# Designing a minibinder against the ferric uptake regulation protein

The target is the ferric uptake regulation protein from Alphaproteobacteria.

Target sequence: MTSLEALCVQRGLRLTEHRRIVLEVLEAADDHPCVREIHRRAADGHRIGIATVYRTLNTLVEAGLVKRQAFPDGKAHYERAGRPSHPHLIDVATGTIVEIDDVGLESLLEQEARKLGYNLVDYSLKLFARSR

Starting binder: RIEEYEELIKEQFGIKAFNDFYNVVDKIMIEGARIRDEEELLRLGRRILRENLGKDLADLGFKLFKERVEELFEWEAEEAR

The two are predicted to dock like this:
Amino acid sequence: MTSLEALCVQRGLRLTEHRRIVLEVLEAADDHPCVREIHRRAADGHRIGIATVYRTLNTLVEAGLVKRQAFPDGKAHYERAGRPSHPHLIDVATGTIVEIDDVGLESLLEQEARKLGYNLVDYSLKLFARSR
Amino acid sequence: RIEEYEELIKEQFGIKAFNDFYNVVDKIMIEGARIRDEEELLRLGRRILRENLGKDLADLGFKLFKERVEELFEWEAEEAR
Repeated sequence: MTSLEALCVQRGLRLTEHRRIVLEVLEAADDHPCVREIHRRAADGHRIGIATVYRTLNTLVEAGLVKRQAFPDGKAHYERAGRPSHPHLIDVATGTIVEIDDVGLESLLEQEARKLGYNLVDYSLKLFARSR
Repeated sequence: RIEEYEELIKEQFGIKAFNDFYNVVDKIMIEGARIRDEEELLRLGRRILRENLGKDLADLGFKLFKERVEELFEWEAEEAR
């Protein structure tokens, strides 16, 4: 049982086959796939329709197990909840996602939030770049 | 049948239109995330397809969308047993 599957049960959701399939795809992902990509990965070993993937993801997002994010391509992208926030750099020529070492960035953002009278809860940062 | 409609869209309208169709499906399924009635979801899908795609693509795309929705509700009925 993956950690996301265990959290699903802990949150009181029945661990249906479709929920298991989608959670396993997201547990293994090191990126933020859109629904078509989640479906492609899920269908590589299971019989599941794309509309079912949408419904399953909505349930998981409402339960707080999965985060939904809008990306510049106009599609929703998904990742497991509970991952540490981290900035992403997107190579505009290749579409490759590079994880950014955020030494100091989170502290800077927390400091700016405190200046405004807030405690920072989370952030999301995407950079679009071209290799030198 | 689903594969047939997908190939027809690609053949008649091209790969860009095929991707545009599925981008519109994304909008339908997110807007209709709480719709549990099959006919209501199909009505939403028809409207959004026609609003976002040209008539001919929207009409063929609706046939594919309907197959996807029927697949969804058939599977949900099986899980409920």

All structures and binding outcomes here are predictions from modeled complexes, not measurements.

## Binder helix 2 and the following loop

With isoleucine in place of Asp26 and alanine in place of Arg34, the starting binder would probably bind less well, so it remains the incumbent, the best design so far. Binder Asp26 hydrogen-bonds to target Tyr54 and lies against it, whereas isoleucine meets target Arg36 and Ile50. In the loop, alanine gives up a salt bridge to target Glu62. Either lost polar contact could explain the decline.

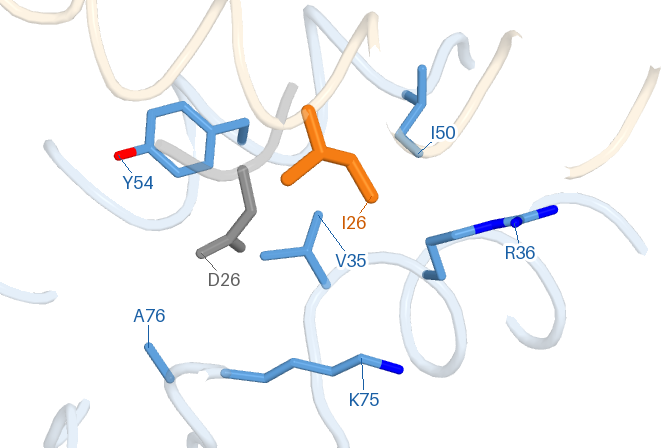
Isoleucine (orange) in place of binder Asp26 (gray), with target residues including Arg36, Ile50 and Tyr54 in blue. Only one of the repeated predictions is pictured each time, with dashes for its possible hydrogen bonds; some don't hold up in repeat predictions, and the text doesn't count them.

Next to the incumbent, the mutant with leucine in place of Phe18 is predicted to bind worse. Phenylalanine only grazes target Arg36, and leucine makes no lasting contact. An aromatic ring may suit the arginine better, though so faint a contact explains little.

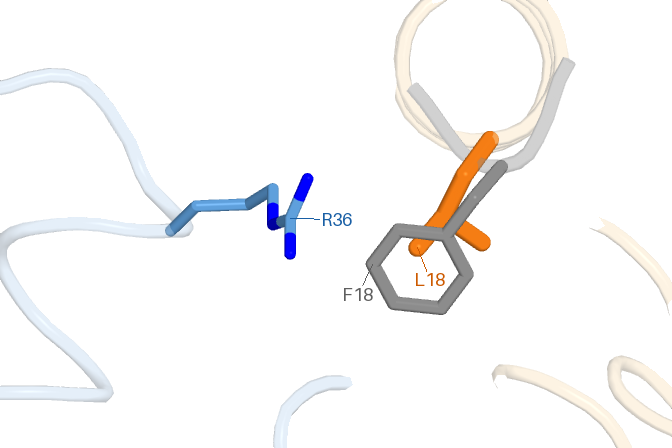
Leucine in place of binder Phe18, with target Arg36.

Isoleucine in place of Gly32, together with glutamate in place of Arg34, sharply reduces predicted affinity. Isoleucine loses glycine's faint contact with target Arg55, while glutamate turns the salt bridge with target Glu62 into a meeting of negative charges. Repulsion is a plausible cause, but the added bulk at position 32 may also count.

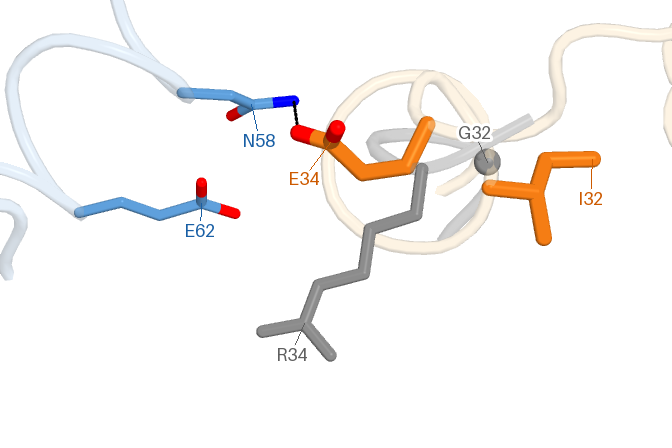
Isoleucine in place of binder Gly32 and glutamate in place of Arg34, with target Asn58 and Glu62.

## The contact faces of binder helices 2 and 4

A mutant with aspartate in place of Glu71 is built from the incumbent. It is predicted to bind neither more nor less strongly, and is not kept. This helix 4 position trades a light touch on target Gly49 for a salt bridge to target Arg47, whose benefit may be offset by the cost of shedding water.

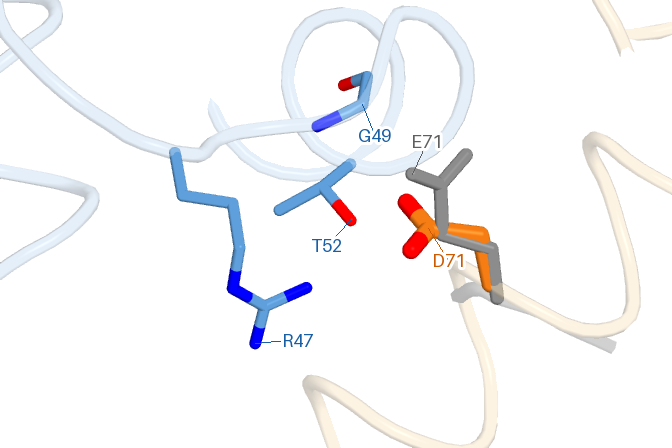
Aspartate in place of binder Glu71, with target Arg47, Gly49 and Thr52.

If serine were put in place of Asp26, binding would probably be severely compromised. Serine still rests against target Tyr54 but loses the hydrogen bond, suggesting that the carboxylate's reach or charge matters. Farther away, binder Glu79 loses its hydrogen bond to target His18.

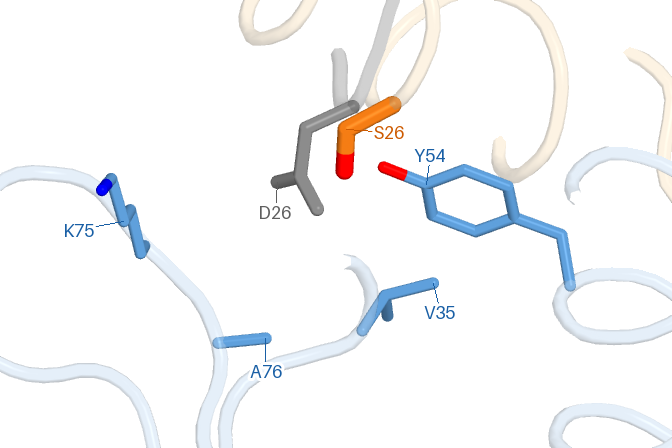
Serine in place of binder Asp26, with target Val35, Tyr54, Lys75 and Ala76.

Compared with the incumbent, a mutant with aspartate in place of Asn23 and tryptophan in place of Met29 is expected to bind far worse. Originally, Asn23 brushes target Lys75 and Met29 fits against target Ala51 and Tyr54. The mutant cannot be placed reliably on the target. Tryptophan may be too bulky, but the two changes are not tested separately.

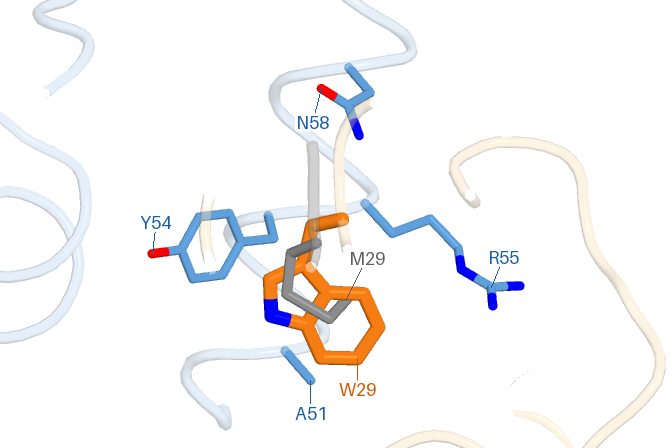
Tryptophan in place of binder Met29, with target Ala51, Tyr54, Arg55 and Asn58.

Arginine in place of Gly32 greatly lowers computed affinity. Glycine just reaches target Arg55, while arginine finds no steady partner. The contacts do not explain so large a drop, but with the earlier isoleucine result it suggests that this end of helix 2 needs glycine's small size or backbone freedom.

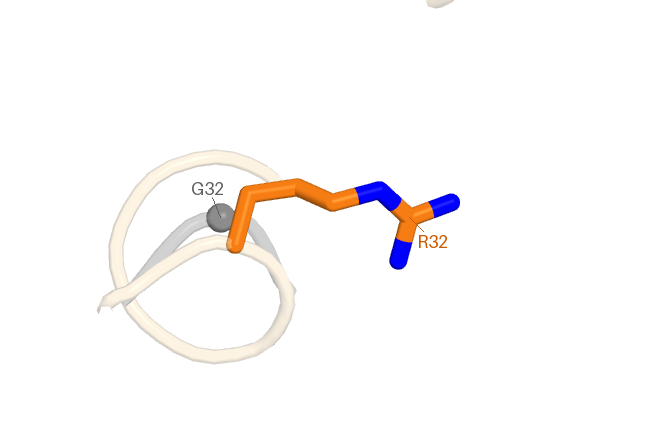
Arginine in place of binder Gly32, with no target residue close enough to show.

Glutamate in place of Trp75 is introduced into the incumbent, still the starting design. The mutant is by far the stronger predicted binder and becomes the new incumbent. Tryptophan leans on target His18 and hydrogen-bonds to it. Glutamate instead lies against target Ile48 and hydrogen-bonds to target Thr52 and the Gly49 backbone. Binder Glu79 also gains hydrogen bonds to the backbone of target Glu17 and His18. A carboxylate is a good acceptor for hydroxyl and backbone NH groups, and removing the large ring may let helix 4 settle more snugly.

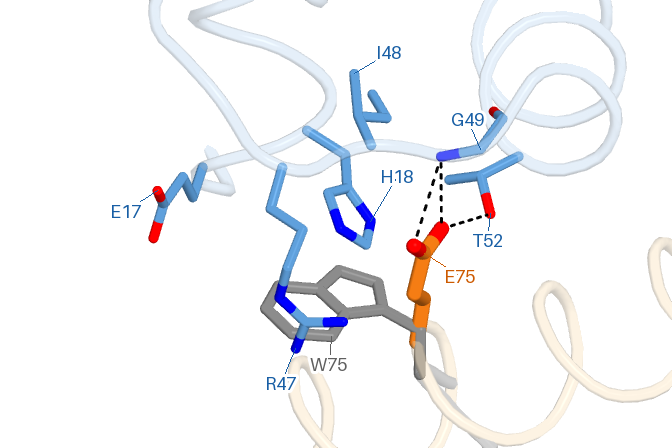
Glutamate in place of binder Trp75, with target residues including His18, Ile48, Gly49 and Thr52.

If aspartate were put in place of Asn19 in this new incumbent, binding would probably be unaffected, so the change is left out. A hydrogen bond to target Arg36 becomes a salt bridge. As at position 71, a new charge pair brings no evident benefit.

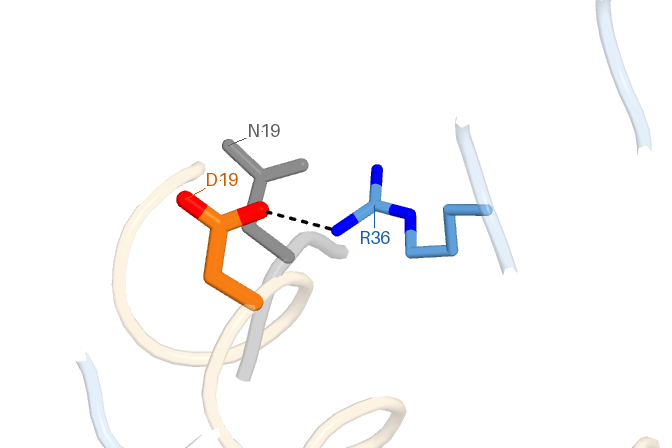
Aspartate in place of binder Asn19, with target Arg36.

Beside the incumbent, a mutant with proline in place of Met29 and threonine in place of Glu79 binds far worse in the model. Met29 normally covers target Ala51 and Tyr54, and Glu79 hydrogen-bonds along target Thr16, Glu17 and His18. No dependable arrangement emerges for the mutant. Proline may distort helix 2, and threonine may be too short to stand in for glutamate.

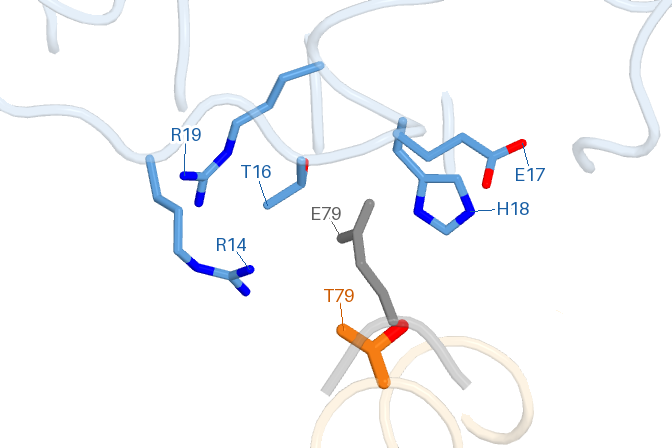
Threonine in place of binder Glu79, overlaid on the earlier design's pose, with target residues including Thr16, Glu17 and His18.

Combining aspartate in place of Asn19 with valine in place of Asp26 markedly reduces predicted affinity. Aspartate again pairs with target Arg36, but valine loses contact with target Tyr54, and binder Arg34 parts from target Glu62. Since the position 19 change is neutral alone, valine is the likelier cause: its side chain cannot hydrogen-bond and suits a helix poorly.

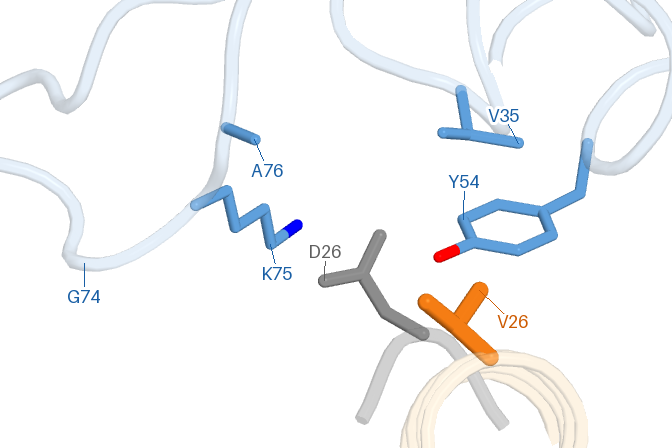
Valine in place of binder Asp26, with target residues including Tyr54, Lys75 and Ala76.

A mutant with isoleucine in place of Met29 and threonine in place of Glu79 is built from the incumbent. It is much the weaker predicted binder. Its placement is too uncertain to show what becomes of the contacts around target Tyr54 and His18. Isoleucine is gentler on a helix than proline, which casts suspicion on the shared threonine, though neither change is isolated.

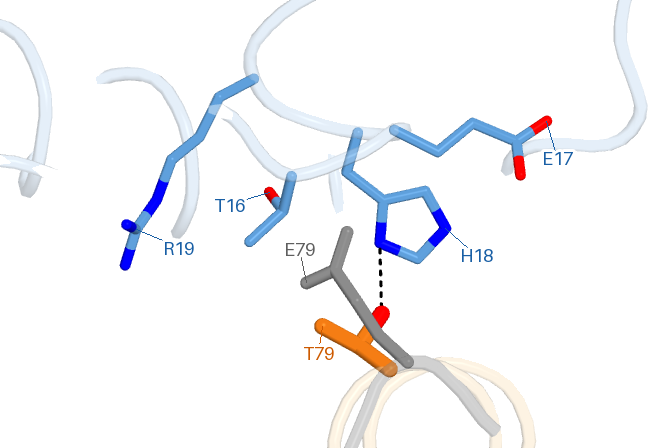
Threonine in place of binder Glu79, with target Thr16, Glu17, His18 and Arg19.

## Around target Arg36 and Ile50

With lysine in place of Asn19 and methionine in place of Arg68, the binder would probably hold the target better, and this mutant becomes the incumbent. Lysine drops the hydrogen bond to target Arg36, while methionine, like arginine, rests on target Ile50. Binder Phe18 now presses against target Arg36, and binder Asp26 adds contact with target Lys75 and a hydrogen bond to the target's Ala76 backbone. Uncharged methionine may suit the nonpolar isoleucine better, or helix 2 may sit more favorably, but neither change can be credited alone.

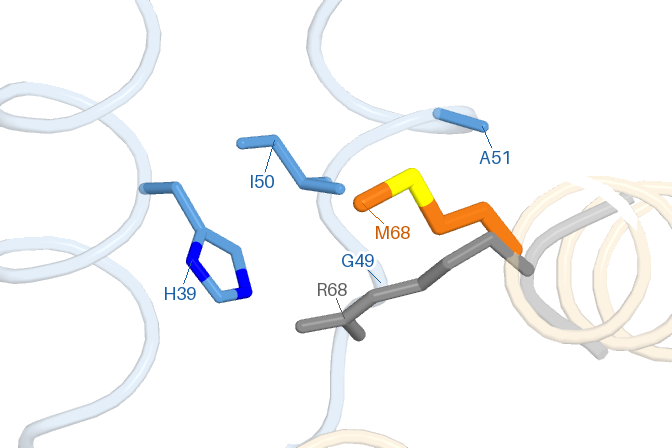
Methionine in place of binder Arg68, with target His39, Gly49, Ile50 and Ala51.

Next to that incumbent, the mutant with lysine in place of Tyr22 is predicted to bind worse. Both side chains lie against target Arg36, but lysine brings a positive charge that probably repels it. Binder Phe18 also loses its hold on that arginine.

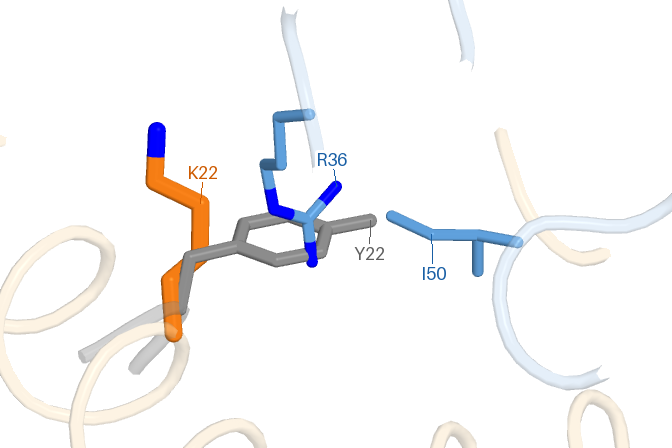
Lysine in place of binder Tyr22, with target Arg36 and Ile50.

Valine in place of Ile9, together with aspartate in place of Glu71, is neutral for computed affinity, and neither is retained. Position 9, in helix 1, has no steady target contact either way. Glu71 sits against target Gly49, whereas aspartate only skims target Thr52, again suggesting a tolerant position.

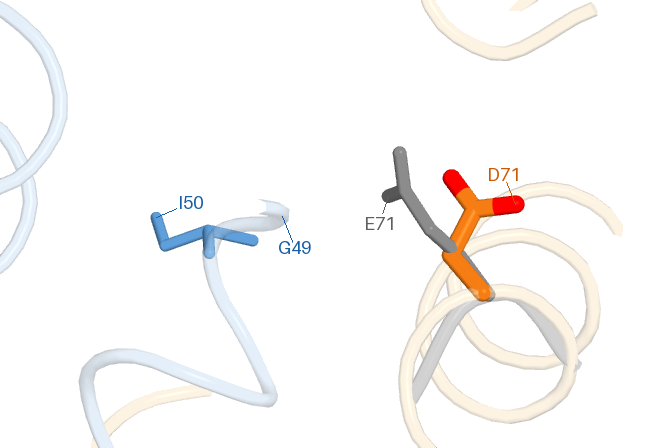
Aspartate in place of binder Glu71, with target Gly49 and Ile50.

Tryptophan in place of Tyr22 is introduced into the incumbent. Modeled binding is neither stronger nor weaker, so tyrosine stays. The larger ring keeps the contact with target Arg36 and also reaches target Ile50, while binder Glu6 gains a salt bridge to the same arginine. Either aromatic ring appears sufficient.

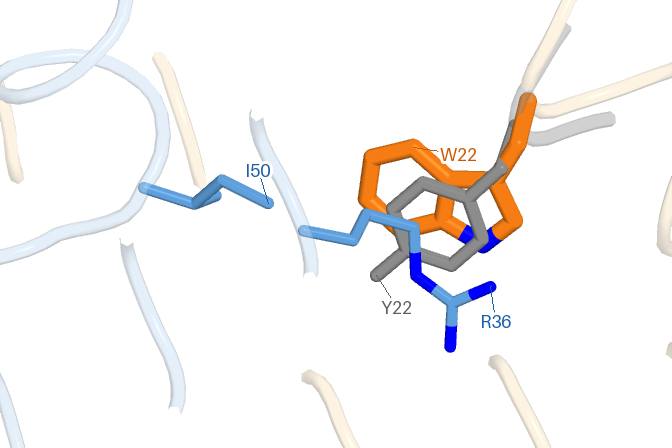
Tryptophan in place of binder Tyr22, with target Arg36 and Ile50.

## Around target Glu62 and Thr52

If the binder had lysine in place of Arg34 and lysine in place of Glu75, binding would probably be compromised. Lys34 preserves the salt bridge to target Glu62. Lys75 abandons target Ile48, Gly49 and Thr52 and only grazes target His18, while binder Glu79 loses its contacts with target Thr16. The contacts point to position 75, where lysine cannot accept hydrogen bonds, though the loop change may contribute.

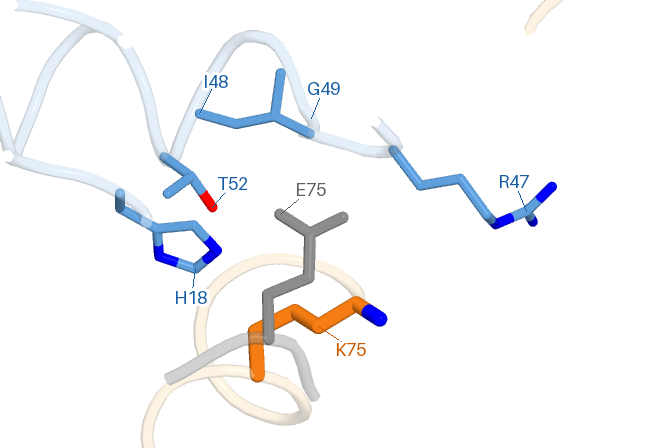
Lysine in place of binder Glu75, with target His18, Arg47, Ile48, Gly49 and Thr52.

## The whole interface

The best design carries glutamate in place of Trp75, lysine in place of Asn19 and methionine in place of Arg68. It is predicted to bind far better than the starting design, with a confidently modeled interface.

Final binder: RIEEYEELIKEQFGIKAFKDFYNVVDKIMIEGARIRDEEELLRLGRRILRENLGKDLADLGFKLFKEMVEELFEEEAEEAR

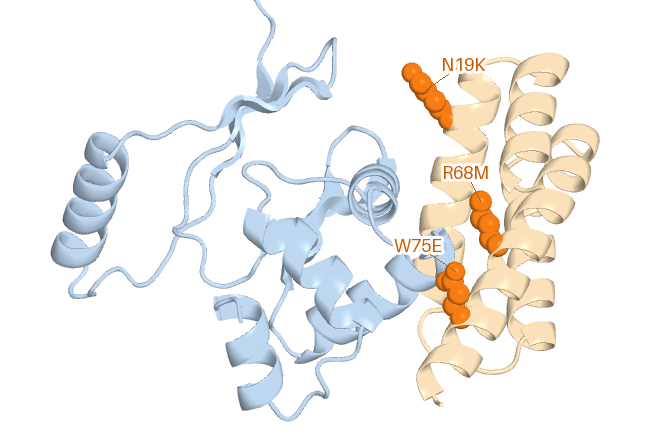
The final complex, with the target pale blue, the binder pale orange and the changed side chains as orange spheres.

On binder helix 4, the predictions favor glutamate at position 75 for hydrogen bonds to target Gly49 and Thr52, the clearest single gain. They also support keeping Glu79 against target Thr16 through His18. Methionine at 68, facing target Ile50, is favored together with lysine at 19. Binder Leu72 contacts target Ala51, Thr52 and Arg55, but is never varied.

On helix 2, the predictions favor aromatic rings at 18 and 22 against target Arg36, aspartate at 26 for target Tyr54, and glycine at 32. Methionine at 29 on target Ala51 and Tyr54, and a positive loop residue at 34 for target Glu62, also look worth keeping, though that evidence comes only from paired changes.

The predictions argue against removing the binder's carboxylates at 26, 75 and 79, enlarging Gly32, or introducing like charges directly against target Arg36 or Glu62. Extra salt bridges from positions 19 and 71 bring no predicted gain, so this target appears to reward well-placed hydrogen-bond acceptors more than charge pairing alone.